User: The target is 30S ribosomal protein S30 from Chloroflexota.

Target sequence: MTDEMPFEFEFHNEIDNLDDGLRDRAEERLVRLTKGHQDLIGASISLEPLVRAETVFLYRARVVAYVRPRNIVGVEKADTPEGALKGALDAVERQLRAKRDALHKPWERPDSGREAREQGGEVE

Starting nanobody, numbered sequentially: DVQLQASGGGSVQAGGSLRLSCVASQNVEDFILLGWYRQVPGSQRERVALILHGIPSYAGSVEGRFTISRDNAKNSIYLQMNNLKPEDSAVYYCRAIYEGTYWGQGTQVTVSS

The predicted pose of the binder on its target:
């Protein structure tokens, strides 16, 4: 039973001269996570430089995956935009896998409201 | 490895129609995502129309005017573009996501007033 939903994808970049391929690879990875499932219906990605003493010192990526009933958030900092984005996507994928596994094995599901899965940050 | 061949671009007056075609080197039935993107110089490539798990969706700016479809027997996807506007002028790219992401070469669409 499949709902008719478009896959929403937003990519908000604050980093100058970012490689367009990074956006394409992030979208591809998220789309591939939909295979065999109907829970992931979109995502929003934010990339920004972190500045210390007027110098870019790290990068931060925030990935919000639109998953019913609650969004999943991954946040990562790294010394490259690619590393930050990879880490944030890794975090989203881990949380999504855990959520899917709990639904398939209800006898092993943690209590509702388990805090560990919601530690990835805030939903905006 | 998947190869995509896009065609059907051209010049047309505002209000006119064009049909873009994209032929894949293998069966398109198994692809997770098939779609059309467009890009004007100096801007990011934007999503126009997608088929995700067989379900079409459209950017708001083209909904009601553009129709994406596929023909599994011909390993092809199409974009029927009706009531074209000058703001639809762009290079159009087809895309497939399967075990990787694959792009066709661009095809130029130019809509004059």
């Amino acid at each position: 039973m499949t709902d008719e939903m478009p896959f929403e994808f937003e990519f908000h970049n604050e980093i100058d001269n970012l490689d367009d391929g990074l956006r394409d690879r992030a979208e591809e990875r998220l789309v591939r996570l939909t295979k065999g499932h109907q829970d992931l219906i979109g995502a929003s990605i934010s990339l920004e430089p972190l500045v210390r003493a007027e110098t870019v010192f790290l990068y931060r990526a925030r990935v919000v995956a639109y998953v019913r009933p609650r969004n999943i958030v991954g946040v990562e900092k790294a010394d490259t935009p690619e590393g930050a984005l990879k880490g944030a996507l890794d975090a989203v994928e881990r949380q999504l896998r855990a959520k899917r596994d709990a639904l398939h094995k209800p006898w092993e599901r943690p209590d509702s409201g388990r805090e560990a899965r919601e530690q990835g940050g805030e939903v905006e | 490895d998947v190869q995509l061949q896009a065609s059907g671009g051209g010049s047309v007056q505002a209000g006119g129609s064009l049909r873009l075609s994209c032929v894949a080197s293998q069966n398109v039935e198994d692809f997770i995502l098939l779609g059309w993107y467009r890009q004007v110089p100096g801007s990011q490539r934007e999503r126009v129309a997608l088929i995700l798990h067989g379900i079409p969706s459209y950017a708001g700016s083209v909904e009601g005017r553009f129709t994406i479809s596929r023909d599994n027997a011909k390993n092809s996807i199409y974009l029927q573009m009706n009531n074209l506007k000058p703001e639809d002028s762009a290079v159009y790219y087809c895309r497939a996501i399967y075990e990787g992401t694959y792009w066709g070469q661009g095809t130029q669409v130019t809509v004059s007033s």

Reply: All structures and binding outcomes here are predictions, with no measured affinities behind them.

User: What does Y58V do in the binder's CDR2?

Reply: Y58V is predicted to improve binding, and this design becomes the parent, the base for further edits. Tyr58 has no stable target contact, whereas Val58 grazes target Glu4 and Met5. A smaller side chain may fit better beside this loop.

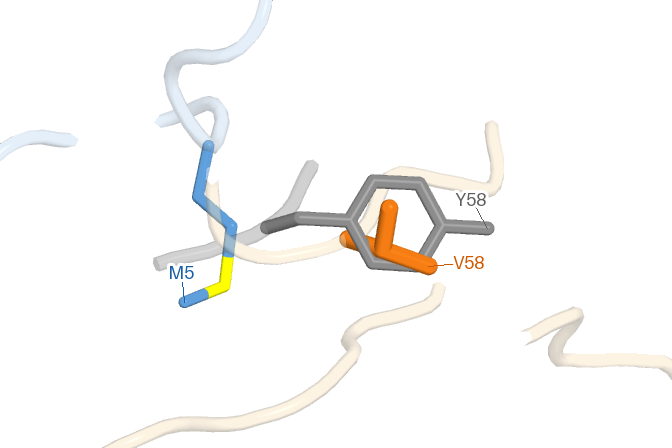
Y58V near target Met5, with the old side chain gray, the new one orange and the target blue. Only one of the repeated predictions is pictured each time, with dashes for its possible hydrogen bonds; a bond that most other predictions lack is treated as absent in the text.

User: And T101R in CDR3?

Reply: It is predicted to impair binding, so Thr101 stays. Threonine rests against target Glu28, while arginine finds no lasting partner despite its complementary charge. Binder Tyr98 gains a backbone hydrogen bond to target Arg32, but binder Tyr37 loses its bond to target Glu27.

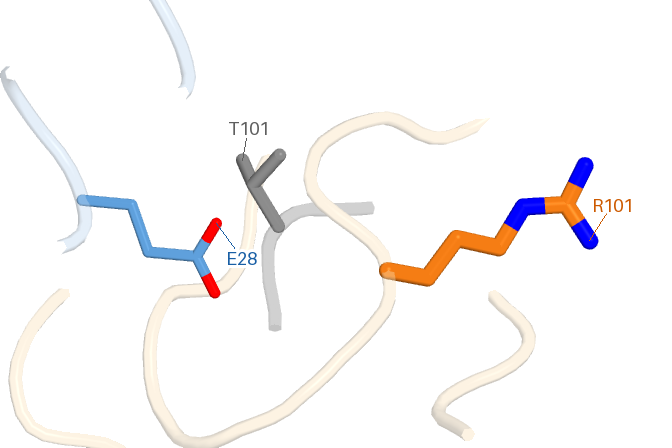
T101R beside target Glu28.

User: What about G100R with T101S?

Reply: The pair is predicted to improve binding and is carried forward. Arg100, like glycine, only brushes target Glu28, but Ser101 replaces threonine's packing with backbone and side-chain hydrogen bonds to that glutamate. Those bonds may explain the gain, though neither edit is tested alone.

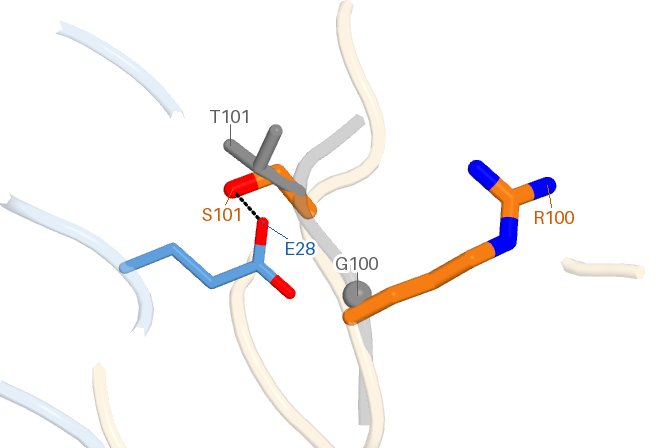
G100R and T101S beside target Glu28.

User: How does R100Y fare?

Reply: Predicted binding is impaired, and the parent keeps Arg100. Tyrosine retains the faint contact with target Glu28 and adds another with Arg32, while binder Ser101 loses a hydrogen bond to Glu28. Removing positive charge near a glutamate may also cost something.

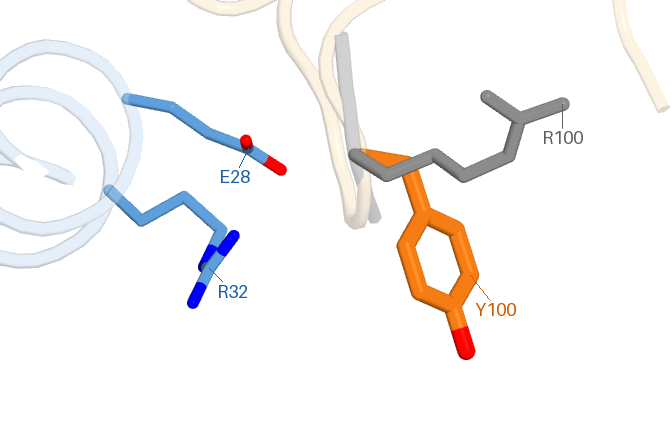
R100Y with target Glu28 and Arg32.

User: What if CDR3 takes R95N and S101D?

Reply: Together they are predicted to impair binding severely, and both are dropped. In the parent, Arg95 bonds to the target's Asp24 backbone and forms a salt bridge with Glu27, while Ser101 bonds to target Glu28. The new design cannot be placed reliably. Losing a positive charge and adding a negative one probably suits this acidic helix poorly.

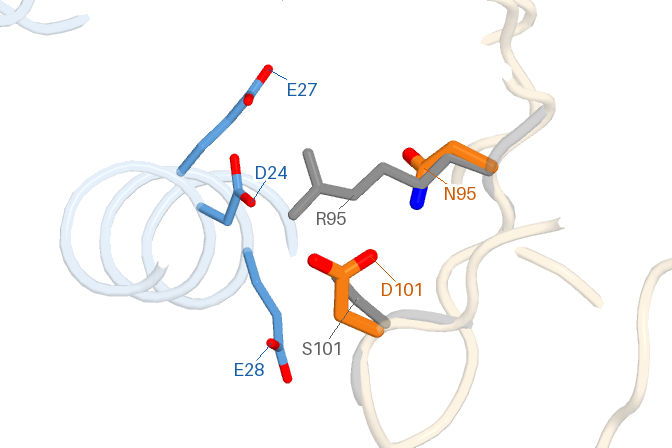
R95N and S101D laid onto the parent's pose, with target Asp24, Glu27 and Glu28.

User: What does H53T do in CDR2?

Reply: H53T is predicted to impair binding greatly, so His53 remains. Histidine lies against target Thr34 and hydrogen-bonds to its backbone and side chain. Threonine makes only glancing contact, probably because it is too short.

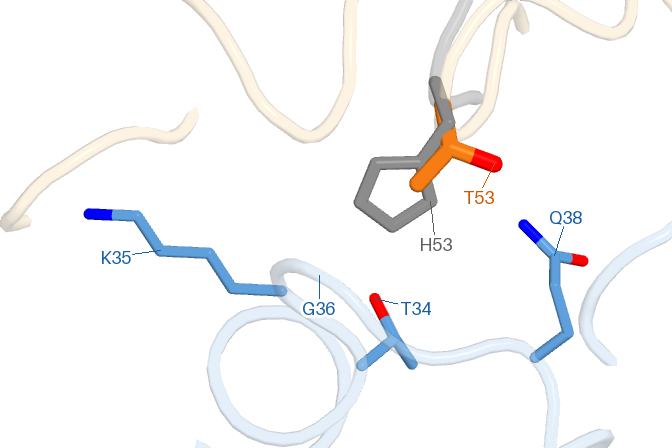
H53T with target Thr34, Lys35, Gly36 and Gln38.

User: And L52I next door?

Reply: Predicted binding is essentially unchanged, and the parent stands. Leu52 sits against target Pro6 and Phe7, whereas isoleucine keeps only Pro6. Binder Ser101 also loses a hydrogen bond to target Glu28, so neither lost contact appears decisive.

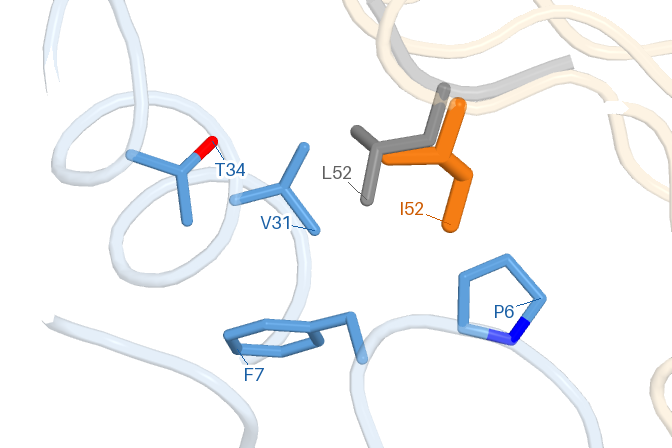
L52I with target Pro6, Phe7, Val31 and Thr34.

User: What happens with R95K?

Reply: It is predicted to impair binding sharply and is discarded. Lysine preserves the salt bridge to target Glu27 but loses the bond to the Asp24 backbone, and binder Ser101 loses a bond to target Glu28. Charge alone seems insufficient: arginine's broad guanidinium group can serve several partners at once.

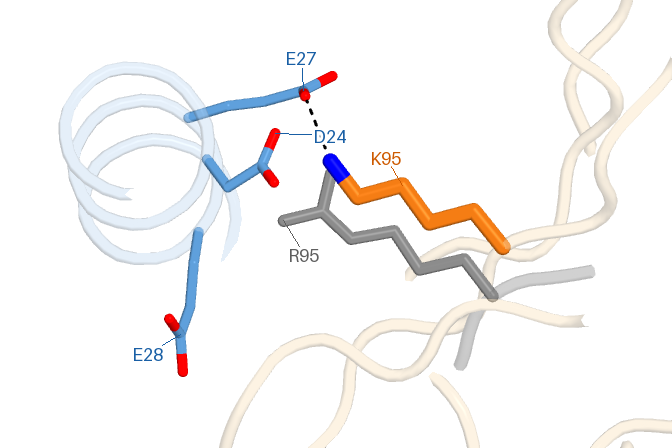
R95K with target Asp24, Glu27 and Glu28.

User: How about H53E with A59M in CDR2?

Reply: This design is predicted to impair binding heavily, so neither edit is kept. Glu53 trades histidine's hold on target Thr34 for packing against Lys35 and bonds to the Lys35 and Gly36 backbones. Met59, like alanine, skims target Met5, and binder Ser101 loses a bond to target Glu28. Leaving Thr34 is a plausible cause, given H53T.

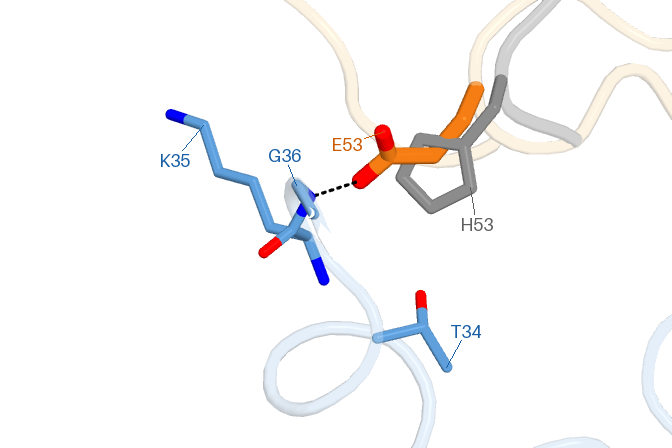
H53E with target Thr34, Lys35 and Gly36.

User: What about I97V in CDR3?

Reply: The edit is predicted to impair binding, and Ile97 stays. Isoleucine lies across target Glu28, Val31 and Arg32, while valine loses Arg32. The extra carbon probably helps cover the helix surface.

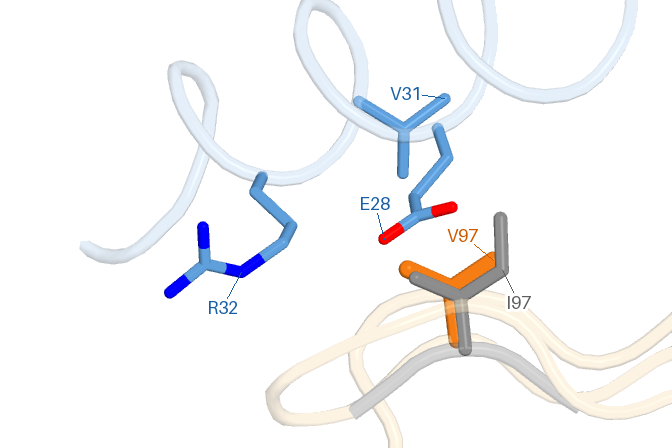
I97V with target Glu28, Val31 and Arg32.

User: And L33F in CDR1 with Y98G in CDR3?

Reply: These edits are predicted to improve binding, giving a new parent. Phe33 contacts target Val31, as leucine does. Tyr98 only grazes target Arg32 and Lys35, whereas Gly98 bonds to Arg32 through its own backbone, perhaps helped by flexibility. Binder Ile32 loses packing against those two residues, as does binder Leu50 against target Met5. The edits' contributions cannot be separated.

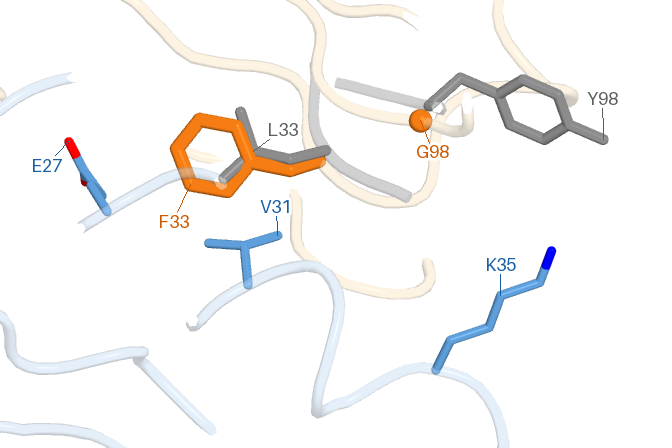
L33F and Y98G with target Glu27, Val31 and Lys35.

User: What does R95Y do?

Reply: R95Y is predicted to impair binding severely and is not kept. The parent's Arg95 bonds to the target's Asp24 backbone and pairs with both Glu27 and Glu28. Tyrosine cannot form those salt bridges, which may be why no reliable binding arrangement emerges.

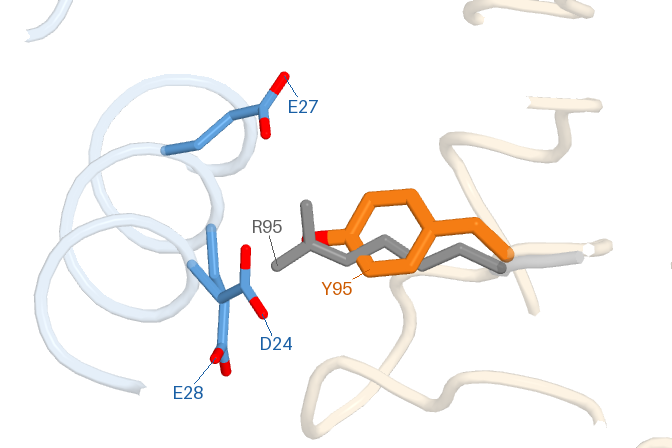
R95Y with target Asp24, Glu27 and Glu28.

User: How does H53N fare?

Reply: Asparagine is predicted to impair binding, so the parent holds. It keeps a hydrogen bond to target Thr34 but lacks histidine's packing there, suggesting that the ring matters. Binder Ile32 regains contact with target Arg32 and Lys35, apparently without compensating.

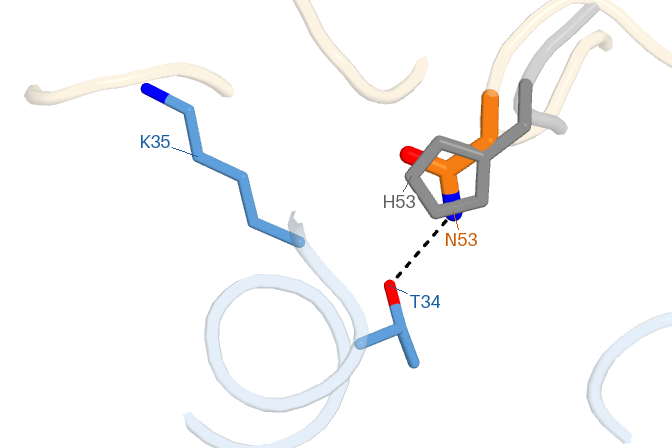
H53N with target Thr34 and Lys35.

User: And H53N together with I55R?

Reply: The combination is also predicted to impair binding and is set aside. Asn53 again bonds to target Thr34 without packing, and Arg55 gives up isoleucine's contact with target Glu4 for no steady replacement. Binder Ile32 regains target Lys35. Since H53N alone is unfavorable, the effect of I55R is unclear.

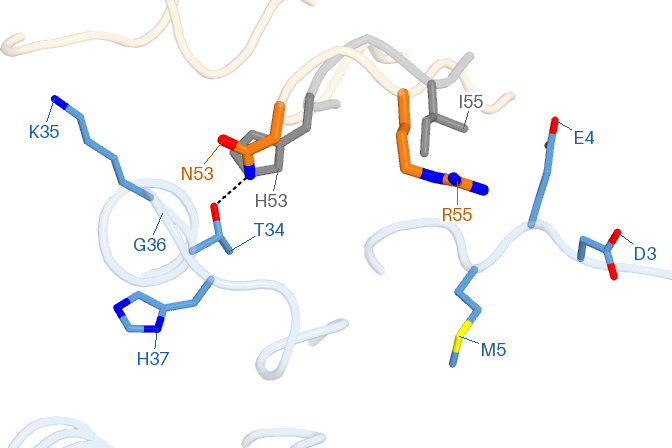
H53N and I55R with target Asp3 to Met5 and Thr34 to His37.

User: What about S57G in CDR2?

Reply: S57G is predicted to improve binding and joins the parent. Serine rests on target Pro6, while glycine only brushes Met5 and Pro6. However, binder Leu50 now packs against both, and binder Leu52 against Pro6. Removing the side chain may let the target loop settle against these leucines.

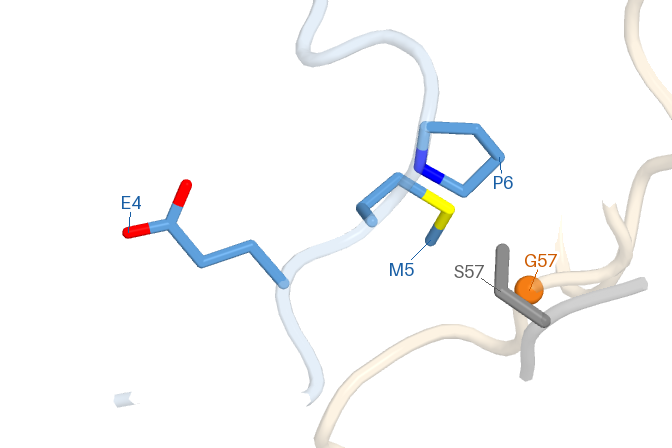
S57G with target Glu4, Met5 and Pro6.

User: What happens with F33L and I55R?

Reply: They are predicted to improve binding, and both are kept. The restored Leu33 still contacts target Val31, while Arg55 only skims target Pro6, where isoleucine packs in the parent. Binder Val58 gains a backbone-to-backbone bond with target Asp3, and binder Ile32 and Arg47 gain packing against target Arg32 and Phe9, respectively. These gains may outweigh the lost backbone bonds from binder Gly98 and Glu99 to Arg32, but neither edit can be credited alone.

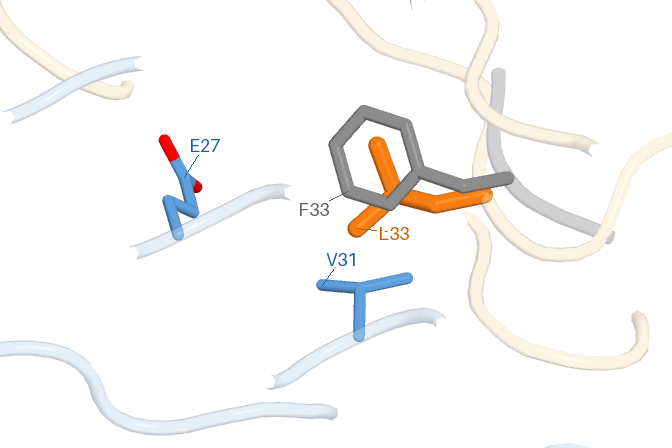
F33L with target Glu27 and Val31.

User: Which design is best overall?

Reply: The best is this one: DVQLQASGGGSVQAGGSLRLSCVASQNVEDFILLGWYRQVPGSQRERVALILHGRPGVAGSVEGRFTISRDNAKNSIYLQMNNLKPEDSAVYYCRAIGERSYWGQGTQVTVSS

It carries I55R, S57G, Y58V, Y98G, G100R and T101S, which together are predicted to improve binding greatly over the start, with a confidently modelled interface.

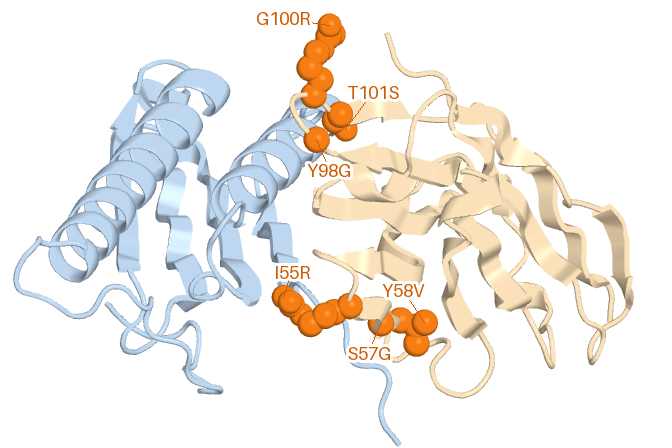
The final complex, with the target pale blue, the binder pale orange and side chains differing from the start as orange spheres.

User: What does this target want from a binder?

Reply: The predictions favor Arg95 facing target Asp24 and Glu27, with the binder's framework Tyr37 and Arg47 also engaging Glu27. They favor His53, which both packs and hydrogen-bonds at target Thr34. Hydrophobic binder residues cover much of the rest: Ile32, Leu33 and Ile97 around target Val31, and Leu50 and Leu52 along target Met5 to Phe7.

Smaller side chains are favored at binder positions 57 and 58. Arg55, Gly98, Arg100 and Ser101 have support too, though each enters alongside another edit. The predictions argue against replacing Arg95, even with lysine, replacing His53, shortening Ile97, or placing tyrosine at 100 or arginine at 101.